Q: Which surface of the target does this binder cover?

A: The target is a bacterial acetyltransferase. The 77-residue minibinder lies across an acidic stretch dotted with hydrophobic side chains, and over a neighbouring loop. The structures and binding verdicts here are all computed, not measured.

Q: The target sequence is: MTVSIRVAEGEADLALVHAVRREVFIVEQEIPEELEWDDLDATSEHLLAVSPEGTPLGTARLIHGEQALAQTGGIAGRVLLGRLAVVKTARGTGLGAALVRAIEQAGLARGATSLELHAQVRAGGFYERLGYQAEGPVYDDAGIPHRTMVRTF

The starting binder, our first reference, is: SEAEEVERLLKGMNAEEQAAYVRRRLREVDQGASFSRPVIITIVRNMRELEGPEAKRLLKSVIEEIKKEFSDSRYNQ

Structure prediction before any mutation:
């Protein structure tokens, strides 16, 4: 299956981004809708992965600019990955890694020099294989251990 | 389970009491206590069932406080 990844543009693309996040986070993971959507969505760049038929299969969010500075305490050139989601039927195909690489390219296009993410500890191996390194301590986030992971370009 | 215990506790509370409960739990996180995802989900579901503009305003406020305390990366695969 050939999957294409692009920057989401316009209302139609954003609806597909929202559909993936609803399926993965709200329906599958049972996160309350009120907690899933946030103010960062309006200022972030969103990636969308679609099948040749146009079926949305995955998404990732790039936090950049002033919001990235606020979240990192002022680290210049640092952008953040969040809301990485792949629908269940597309998991195990390398799409998650492809979305991370696409976010890196979107960040590089904006002048980024590093990419930060906040991973569940059990997902650390996935990001380590992509060249990310843990920084700082393990911390609790809603009962699940997390760690900051960073890749410098 | 803790979520079941919290649900029973919340049934005896009005909107103001439930918001105060959430805020106490958030203060306890600053001191190292756990505030787990199943408990958070339970509280939001309970507060969503409360009616009236005051209950809706309090839910919105509590949601913003929860988001401030917990990072958005907790949703990654």
């Amino acid at each position: 299956m050939t999957v294409s990844i692009r920057v989401a543009e316009g209302e139609a693309d954003l609806a597909l981004v929202h559909a993936v996040r609803r399926e993965v986070f709200i329906v599958e993971q049972e996160i309350p809708e009120e907690l899933e959507w946030d103010d960062l969505d309006a200022t972030s760049e969103h990636l969308l992965a679609v099948s040749p038929e146009g079926t949305p299969l995955g998404t990732a969010r790039l936090i950049h600019g002033e919001q990235a500075l606020a979240q990192t305490g002022g680290i210049a050139g640092r952008v953040l990955l969040g809301r990485l989601a792949v629908v269940k039927t597309a998991r195990g195909t390398g799409l998650g890694a492809a979305l991370v690489r696409a976010i890196e390219q979107a960040g590089l296009a904006r002048g980024a020099t590093s990419l930060e993410l906040h991973a569940q500890v059990r997902a650390g191996g996935f990001y380590e294989r992509l060249g990310y390194q843990a920084e700082g301590p393990v911390y609790d986030d809603a009962g699940i251990p997390h760690r900051t992971m960073v890749r410098t370009f | 389970s803790e979520a079941e215990e919290v649900e029973r506790l919340l049934k005896g509370m009005n909107a103001e009491e439930q918001a105060a409960y959430v805020r106490r739990r958030l203060r306890e996180v600053d001191q190292g206590a756990s505030f787990s995802r199943p408990v958070i989900i339970t509280i939001v579901r309970n507060m969503r069932e409360l009616e009236g503009p005051e209950a809706k305003r309090l839910l919105k406020s509590v949601i913003e406080e929860i988001k401030k305390e917990f990072s958005d990366s907790r949703y990654n695969q």

Every change is to the binder. How do glutamate in place of both Phe35 and Lys67, and glutamine in place of Arg74, rate?

A: Very harmful, by prediction. No reliable pose emerges. Lys67 hydrogen-bonds to the backbone of target Glu34 and Trp37, an acidic region that may repel glutamate, but no single change can be blamed.

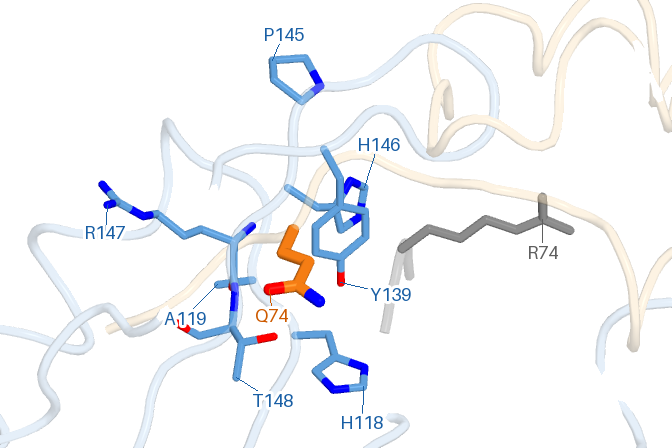
Glutamine (orange) in place of Arg74 (gray), overlaid on the earlier pose near target His118 and Tyr139 (blue). Only one of the repeated predictions is pictured each time, with dashes for its possible hydrogen bonds; only those that persist from model to model count as bonds in the text.

Q: Does lysine in place of Arg37 make a weaker binder?

A: Yes, a weaker one is predicted, with no dependable pose. Arg37 bonds to target Ala142 backbone to backbone, which lysine could also do, so that contact doesn't explain the loss.

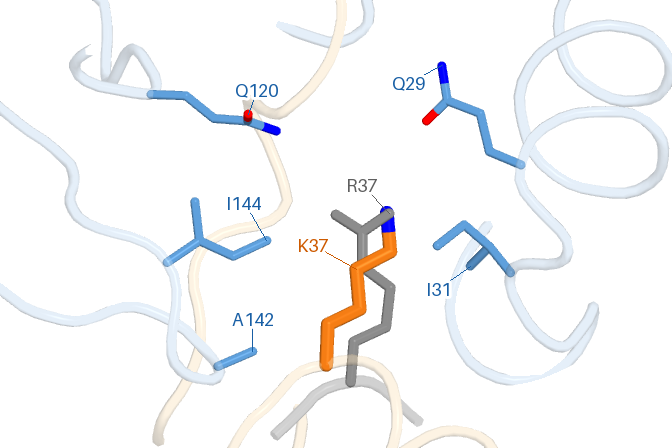
Lysine in place of Arg37, near target Gln29 and Ala142.

Q: Can I order methionine in place of Phe35 without losing binding?

A: Yes, predicted binding improves greatly, and this becomes the reference. Either side chain only grazes target Ala142 and Gly143. Binder Ser34 and Asp72 gain hydrogen bonds to target Asp140 and His118 respectively, so the benefit may be indirect.

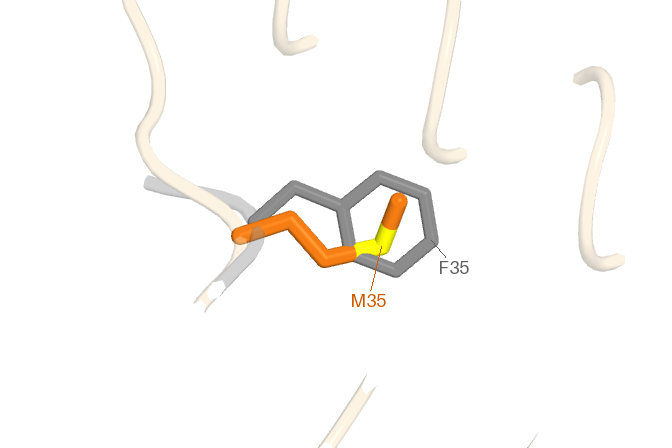
Methionine in place of Phe35, with no target residue close enough to draw.

Q: Do lysine in place of Arg45 and glycine in place of Arg48 strengthen or weaken the complex?

A: They weaken the modelled complex greatly. Binder position 45 still skims target Glu30, but Arg48's salt bridge to target Glu34 disappears. That loss is a plausible cause, as is glycine loosening the helix, though neither change is isolated.

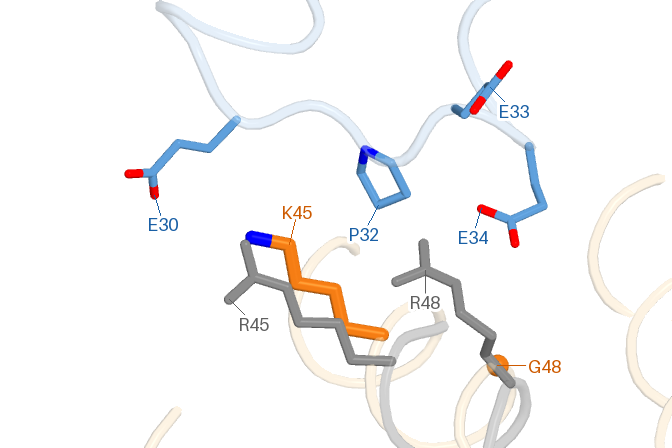
Lysine in place of Arg45 and glycine in place of Arg48, near target Glu30 and Glu34.

Q: Do phenylalanine in place of Arg37, histidine in place of Ser73 and aspartate in place of Arg74 favour binding?

A: They strongly disfavour it in the prediction, leaving the placement uncertain. In the current reference, binder Arg74 lies against target Phe25 and Ile31 and forms a salt bridge with Glu36. Aspartate might repel that glutamate, though the other changes could contribute.

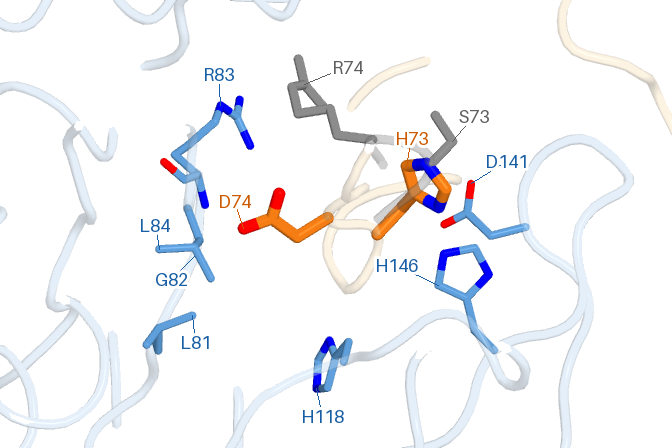
Histidine in place of Ser73 and aspartate in place of Arg74, overlaid on the earlier pose near target Arg83 and His118.

Q: Does serine in place of Arg74, alone, damage the interface?

A: Yes, predicted binding suffers badly. The backbone bond to target Gln120 survives, but the salt bridge and packing vanish and the binder shifts. Occupying the site around target Phe25 and Glu36 seems important.

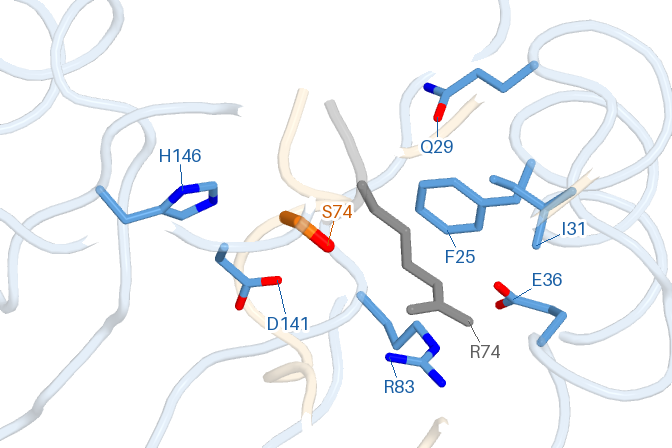
Serine in place of Arg74, near target Phe25 and Glu36.

Q: How does valine in place of Ile41 rate?

A: Neutral, by prediction, so the reference stays. The shorter side chain loses target Glu30 but still rests on Pro32, which apparently suffices.

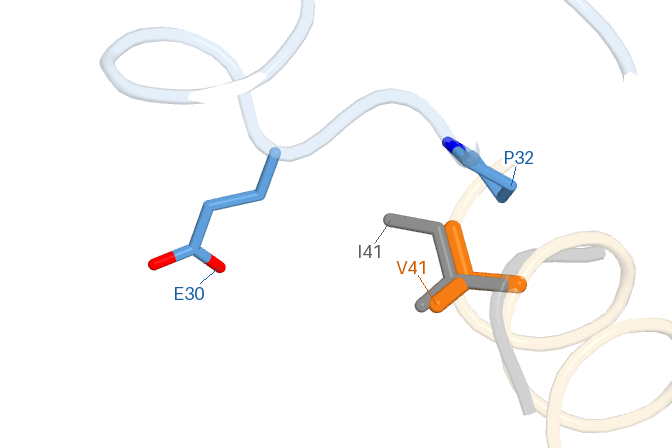
Valine in place of Ile41, near target Glu30 and Pro32.

Q: Is the candidate with isoleucine in place of Phe70 and glutamine in place of Arg74 weaker?

A: Yes, it is predicted to be weaker. Isoleucine keeps target Ala142 but loses Asp141. Glutamine hydrogen-bonds to target Tyr127, leaving the Phe25 and Glu36 site. Either loss could matter.

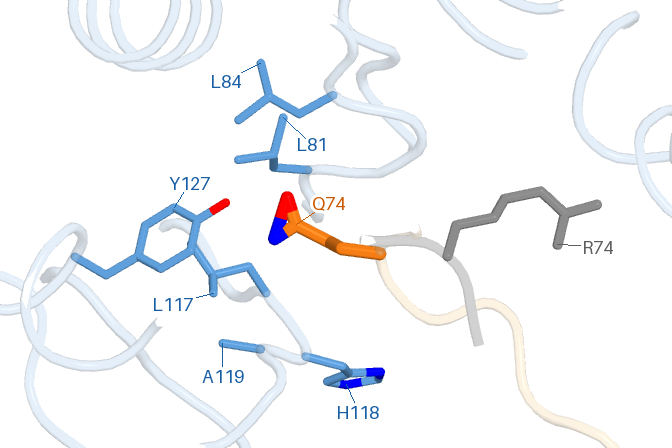
Glutamine in place of Arg74, near target Leu84 and Tyr127, with the old binder overlaid on the new pose.

Q: Can I safely order glycine in place of Arg74 and glutamate in place of Tyr75?

A: No, binding is expected to drop sharply. No convincing pose remains. Arginine's salt bridge goes, along with the ring that lies against target Gln29, Gln120 and Ile144, probably leaving the binder's tail unanchored.

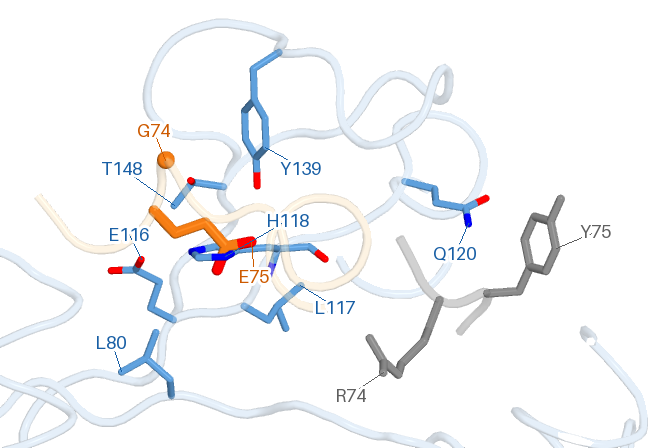
Glycine in place of Arg74 and glutamate in place of Tyr75, overlaid on the earlier pose near target His118 and Gln120.

Q: Do aspartate in place of Glu69, alanine in place of Arg74 and methionine in place of Tyr75 strengthen the complex?

A: They are predicted to weaken it greatly, and the pose is unresolved. Binder Glu69 only brushes target Asp141, so the same two tail positions are the likelier causes.

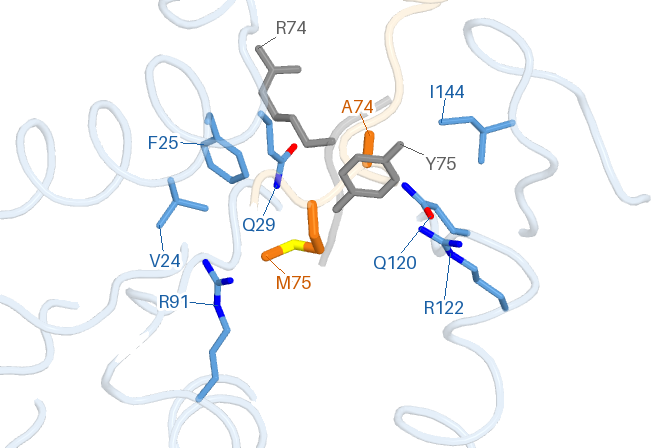
Alanine in place of Arg74 and methionine in place of Tyr75, overlaid on the earlier pose near target Phe25 and Gln29.

Q: Do serine in place of Arg45, glycine in place of Lys67 and leucine in place of Phe70 favour binding?

A: They heavily disfavour computed binding, with no trustworthy pose. Glycine cannot supply lysine's hydrogen bonds or its packing against target Leu35, and leucine may fit target Asp141 and Ala142 less well. Their effects cannot be separated.

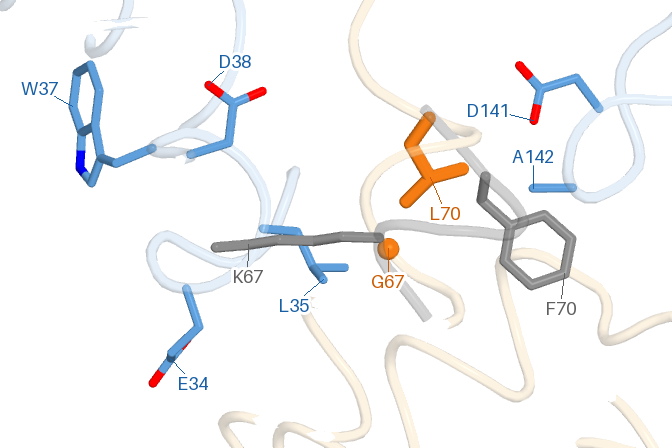
Glycine in place of Lys67 and leucine in place of Phe70, near target Leu35 and Ala142.

Q: Does leucine in place of both Asp72 and Ser73 damage the interface?

A: No, predicted binding benefits, and this candidate becomes the reference. Binder Leu72 gives up hydrogen bonds but nestles against target His118, Tyr139, Asp141 and His146, while binder Leu73 makes little contact. Removing a negative charge beside target Asp141 may help, though the credit belongs to the pair.

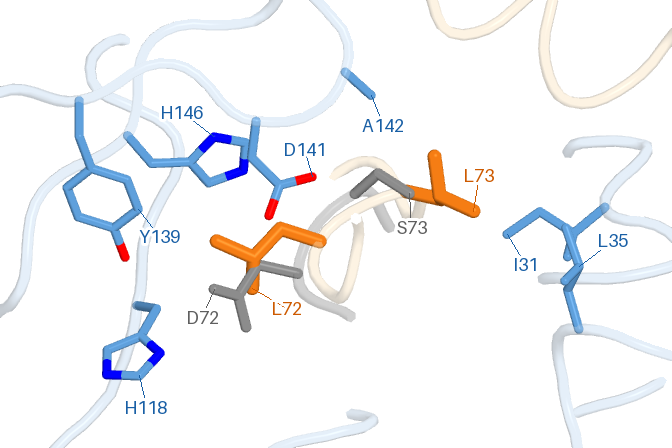
Leucine in place of Asp72 and Ser73, near target His118, Tyr139 and Asp141.

Q: Rate glutamine in place of Met35 with threonine in place of Tyr75.

A: Very harmful, the prediction suggests, with no settled pose. Threonine probably cannot match tyrosine's reach to target Gln29 and Ile144, but binder position 35 has already mattered despite scant contact.

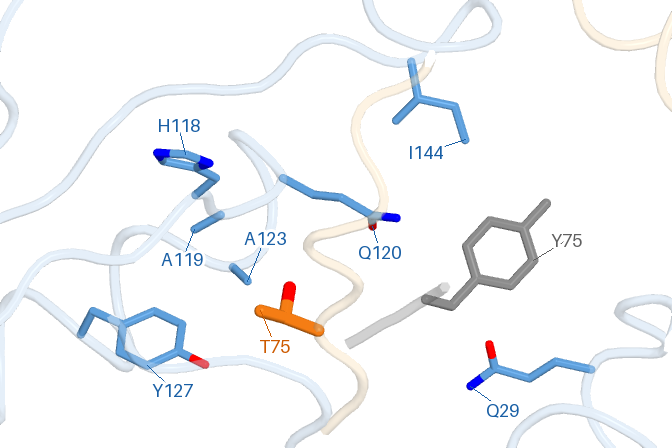
Threonine in place of Tyr75, overlaid on the earlier pose near target Gln29 and Ile144.

Q: Does serine in place of Arg74 make this reference a weaker binder?

A: Yes, weaker in the model, though the drop is smaller than before. Here serine touches target Phe25 and hydrogen-bonds to Glu36, perhaps recovering part of arginine's role.

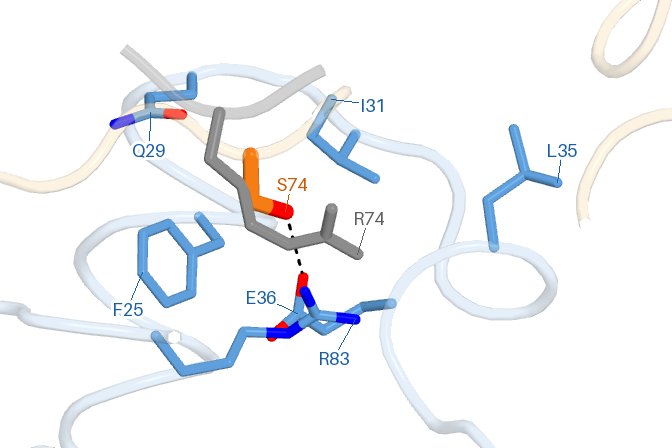
Serine in place of Arg74, near target Phe25, Ile31 and Glu36.

Q: Can I order lysine in place of Arg37, with serine in place of both Leu73 and Arg74, without losing binding?

A: Yes, binding is predicted to improve, making this the reference. Binder Ser73 takes over arginine's site, touching target Phe25 and Arg83 and hydrogen-bonding to Glu36. Binder Ser74 bonds to target Gln29 and Gln120, binder Tyr75 gains target Leu84 and Phe126, and binder Lys37 meets target Ile31. Two of these changes hurt alone in earlier references, so the gain seems to depend on context.

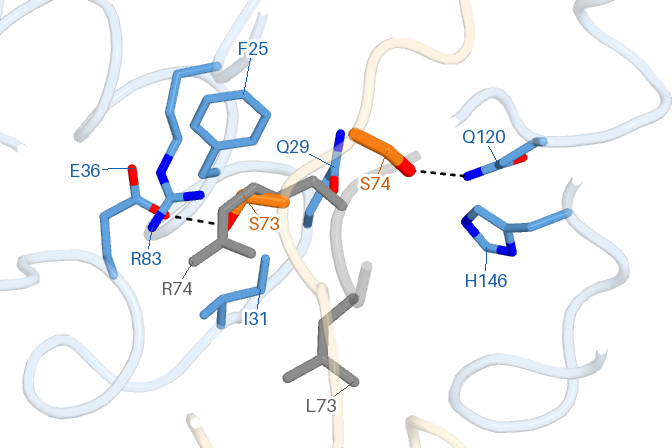
Serine in place of Leu73 and Arg74, near target Phe25, Glu36 and Gln120.

Q: Do valine in place of Ile40 and isoleucine in place of Phe70 strengthen or weaken the complex?

A: They weaken the predicted complex. Both original side chains press against target Ala142, and neither smaller replacement keeps that packing.

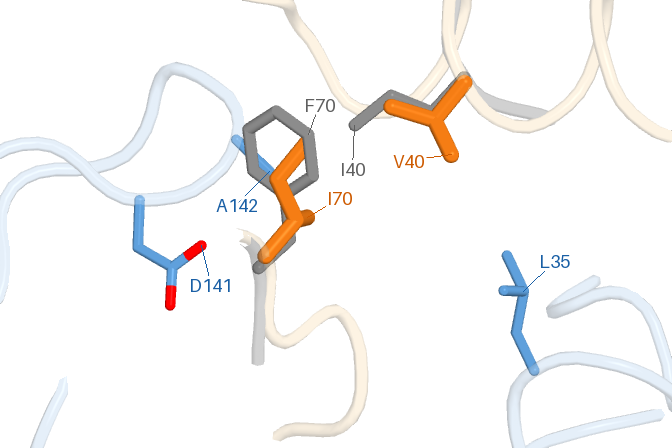
Valine in place of Ile40 and isoleucine in place of Phe70, near target Leu35 and Ala142.

Q: Does isoleucine in place of Phe70, alone, favour binding?

A: It disfavours it, by prediction. Isoleucine still contacts target Ala142, so the local contacts offer little explanation. Binder Lys37 loses target Ile31 and binder Val44 loses target Leu35, hinting that the ring helps seat the helices.

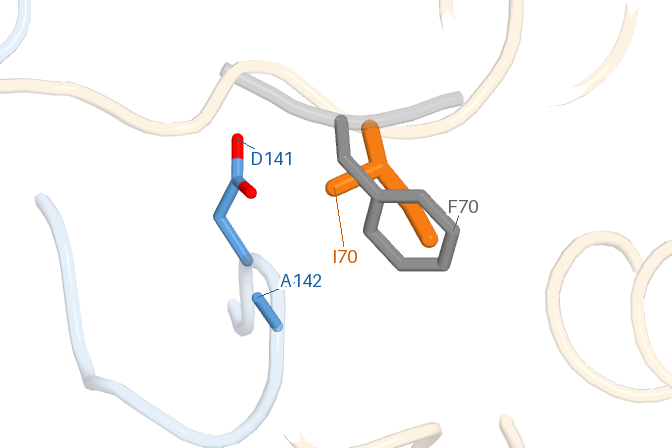
Isoleucine in place of Phe70, near target Asp141 and Ala142.

Q: Do valine in place of Ile40 and histidine in place of Leu72 damage the interface?

A: Yes, modelled binding suffers severely. Valine again loses target Ala142. Where leucine now rests on target Ile31, histidine also reaches Phe25, Glu36 and Arg83, apparently displacing binder Ser73. New contacts can cost existing ones.

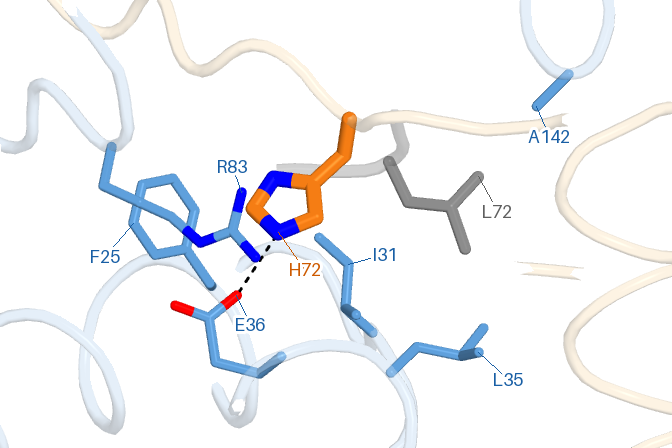
Histidine in place of Leu72, near target Phe25, Glu36 and Arg83.

Q: Rate asparagine in place of Ser34, methionine in place of Lys67 and phenylalanine in place of Leu72.

A: Very harmful, as computed. Asparagine loses the hydrogen bond to target Asp140. Methionine keeps target Leu35 but cannot donate lysine's hydrogen bonds, and phenylalanine trades target Ile31 for Leu35. Any of these could contribute.

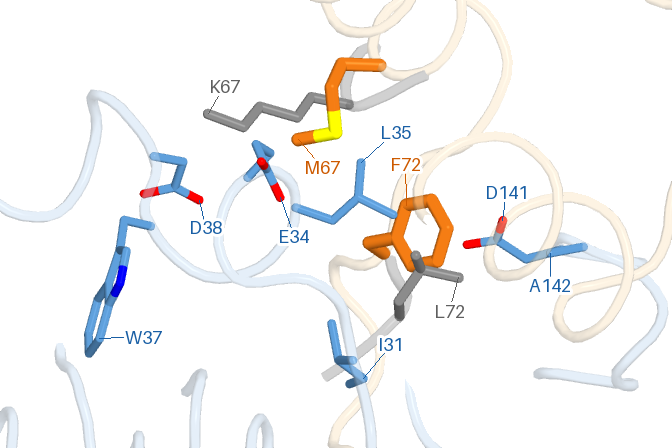
Methionine in place of Lys67 and phenylalanine in place of Leu72, near target Glu34, Leu35 and Trp37.

Q: Which candidate is best overall?

A: The one carrying Met35, Lys37, Leu72 and Ser74, with Ser73 back as it began. It is predicted to bind far better than the start, with a confidently modelled interface.

Its sequence is: SEAEEVERLLKGMNAEEQAAYVRRRLREVDQGASMSKPVIITIVRNMRELEGPEAKRLLKSVIEEIKKEFSLSSYNQ

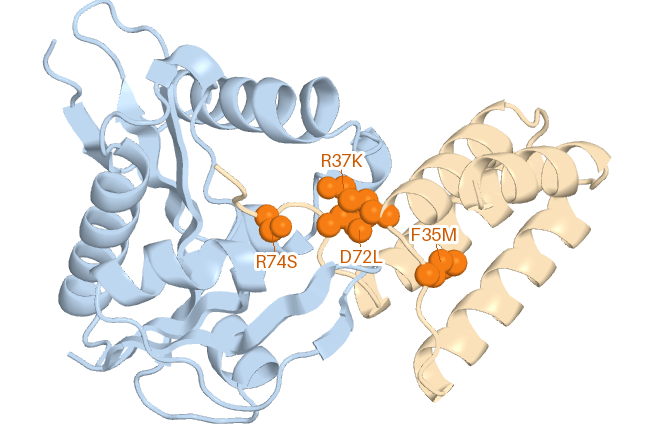
The final complex, with the target pale blue, the binder pale orange and side chains that differ from the start as orange spheres.

Q: What does this target want from a binder?

A: The predictions favour hydrophobic packing flanked by positive charge. Binder Ile40 and Phe70 cover target Ala142, while binder Ile41, Val44, Ile63 and Ile66 cover target Pro32 and Leu35, with valine tolerated at 41. Binder Arg48 pairs with target Glu34, and binder Lys67 bonds to the nearby target backbone.

In the binder's loops, they favour serine at 34, methionine at 35, leucine at 72 and tyrosine at 75. The tail does best with a polar side chain reaching target Phe25 and Glu36: either binder Arg74 or, in the best combination, Ser73.

They argue against leaving that site empty and against isoleucine at binder position 70. Less certainly, since those changes come in groups, they argue against removing binder Arg48, Lys67 or Tyr75, and against facing this acidic surface with more acids.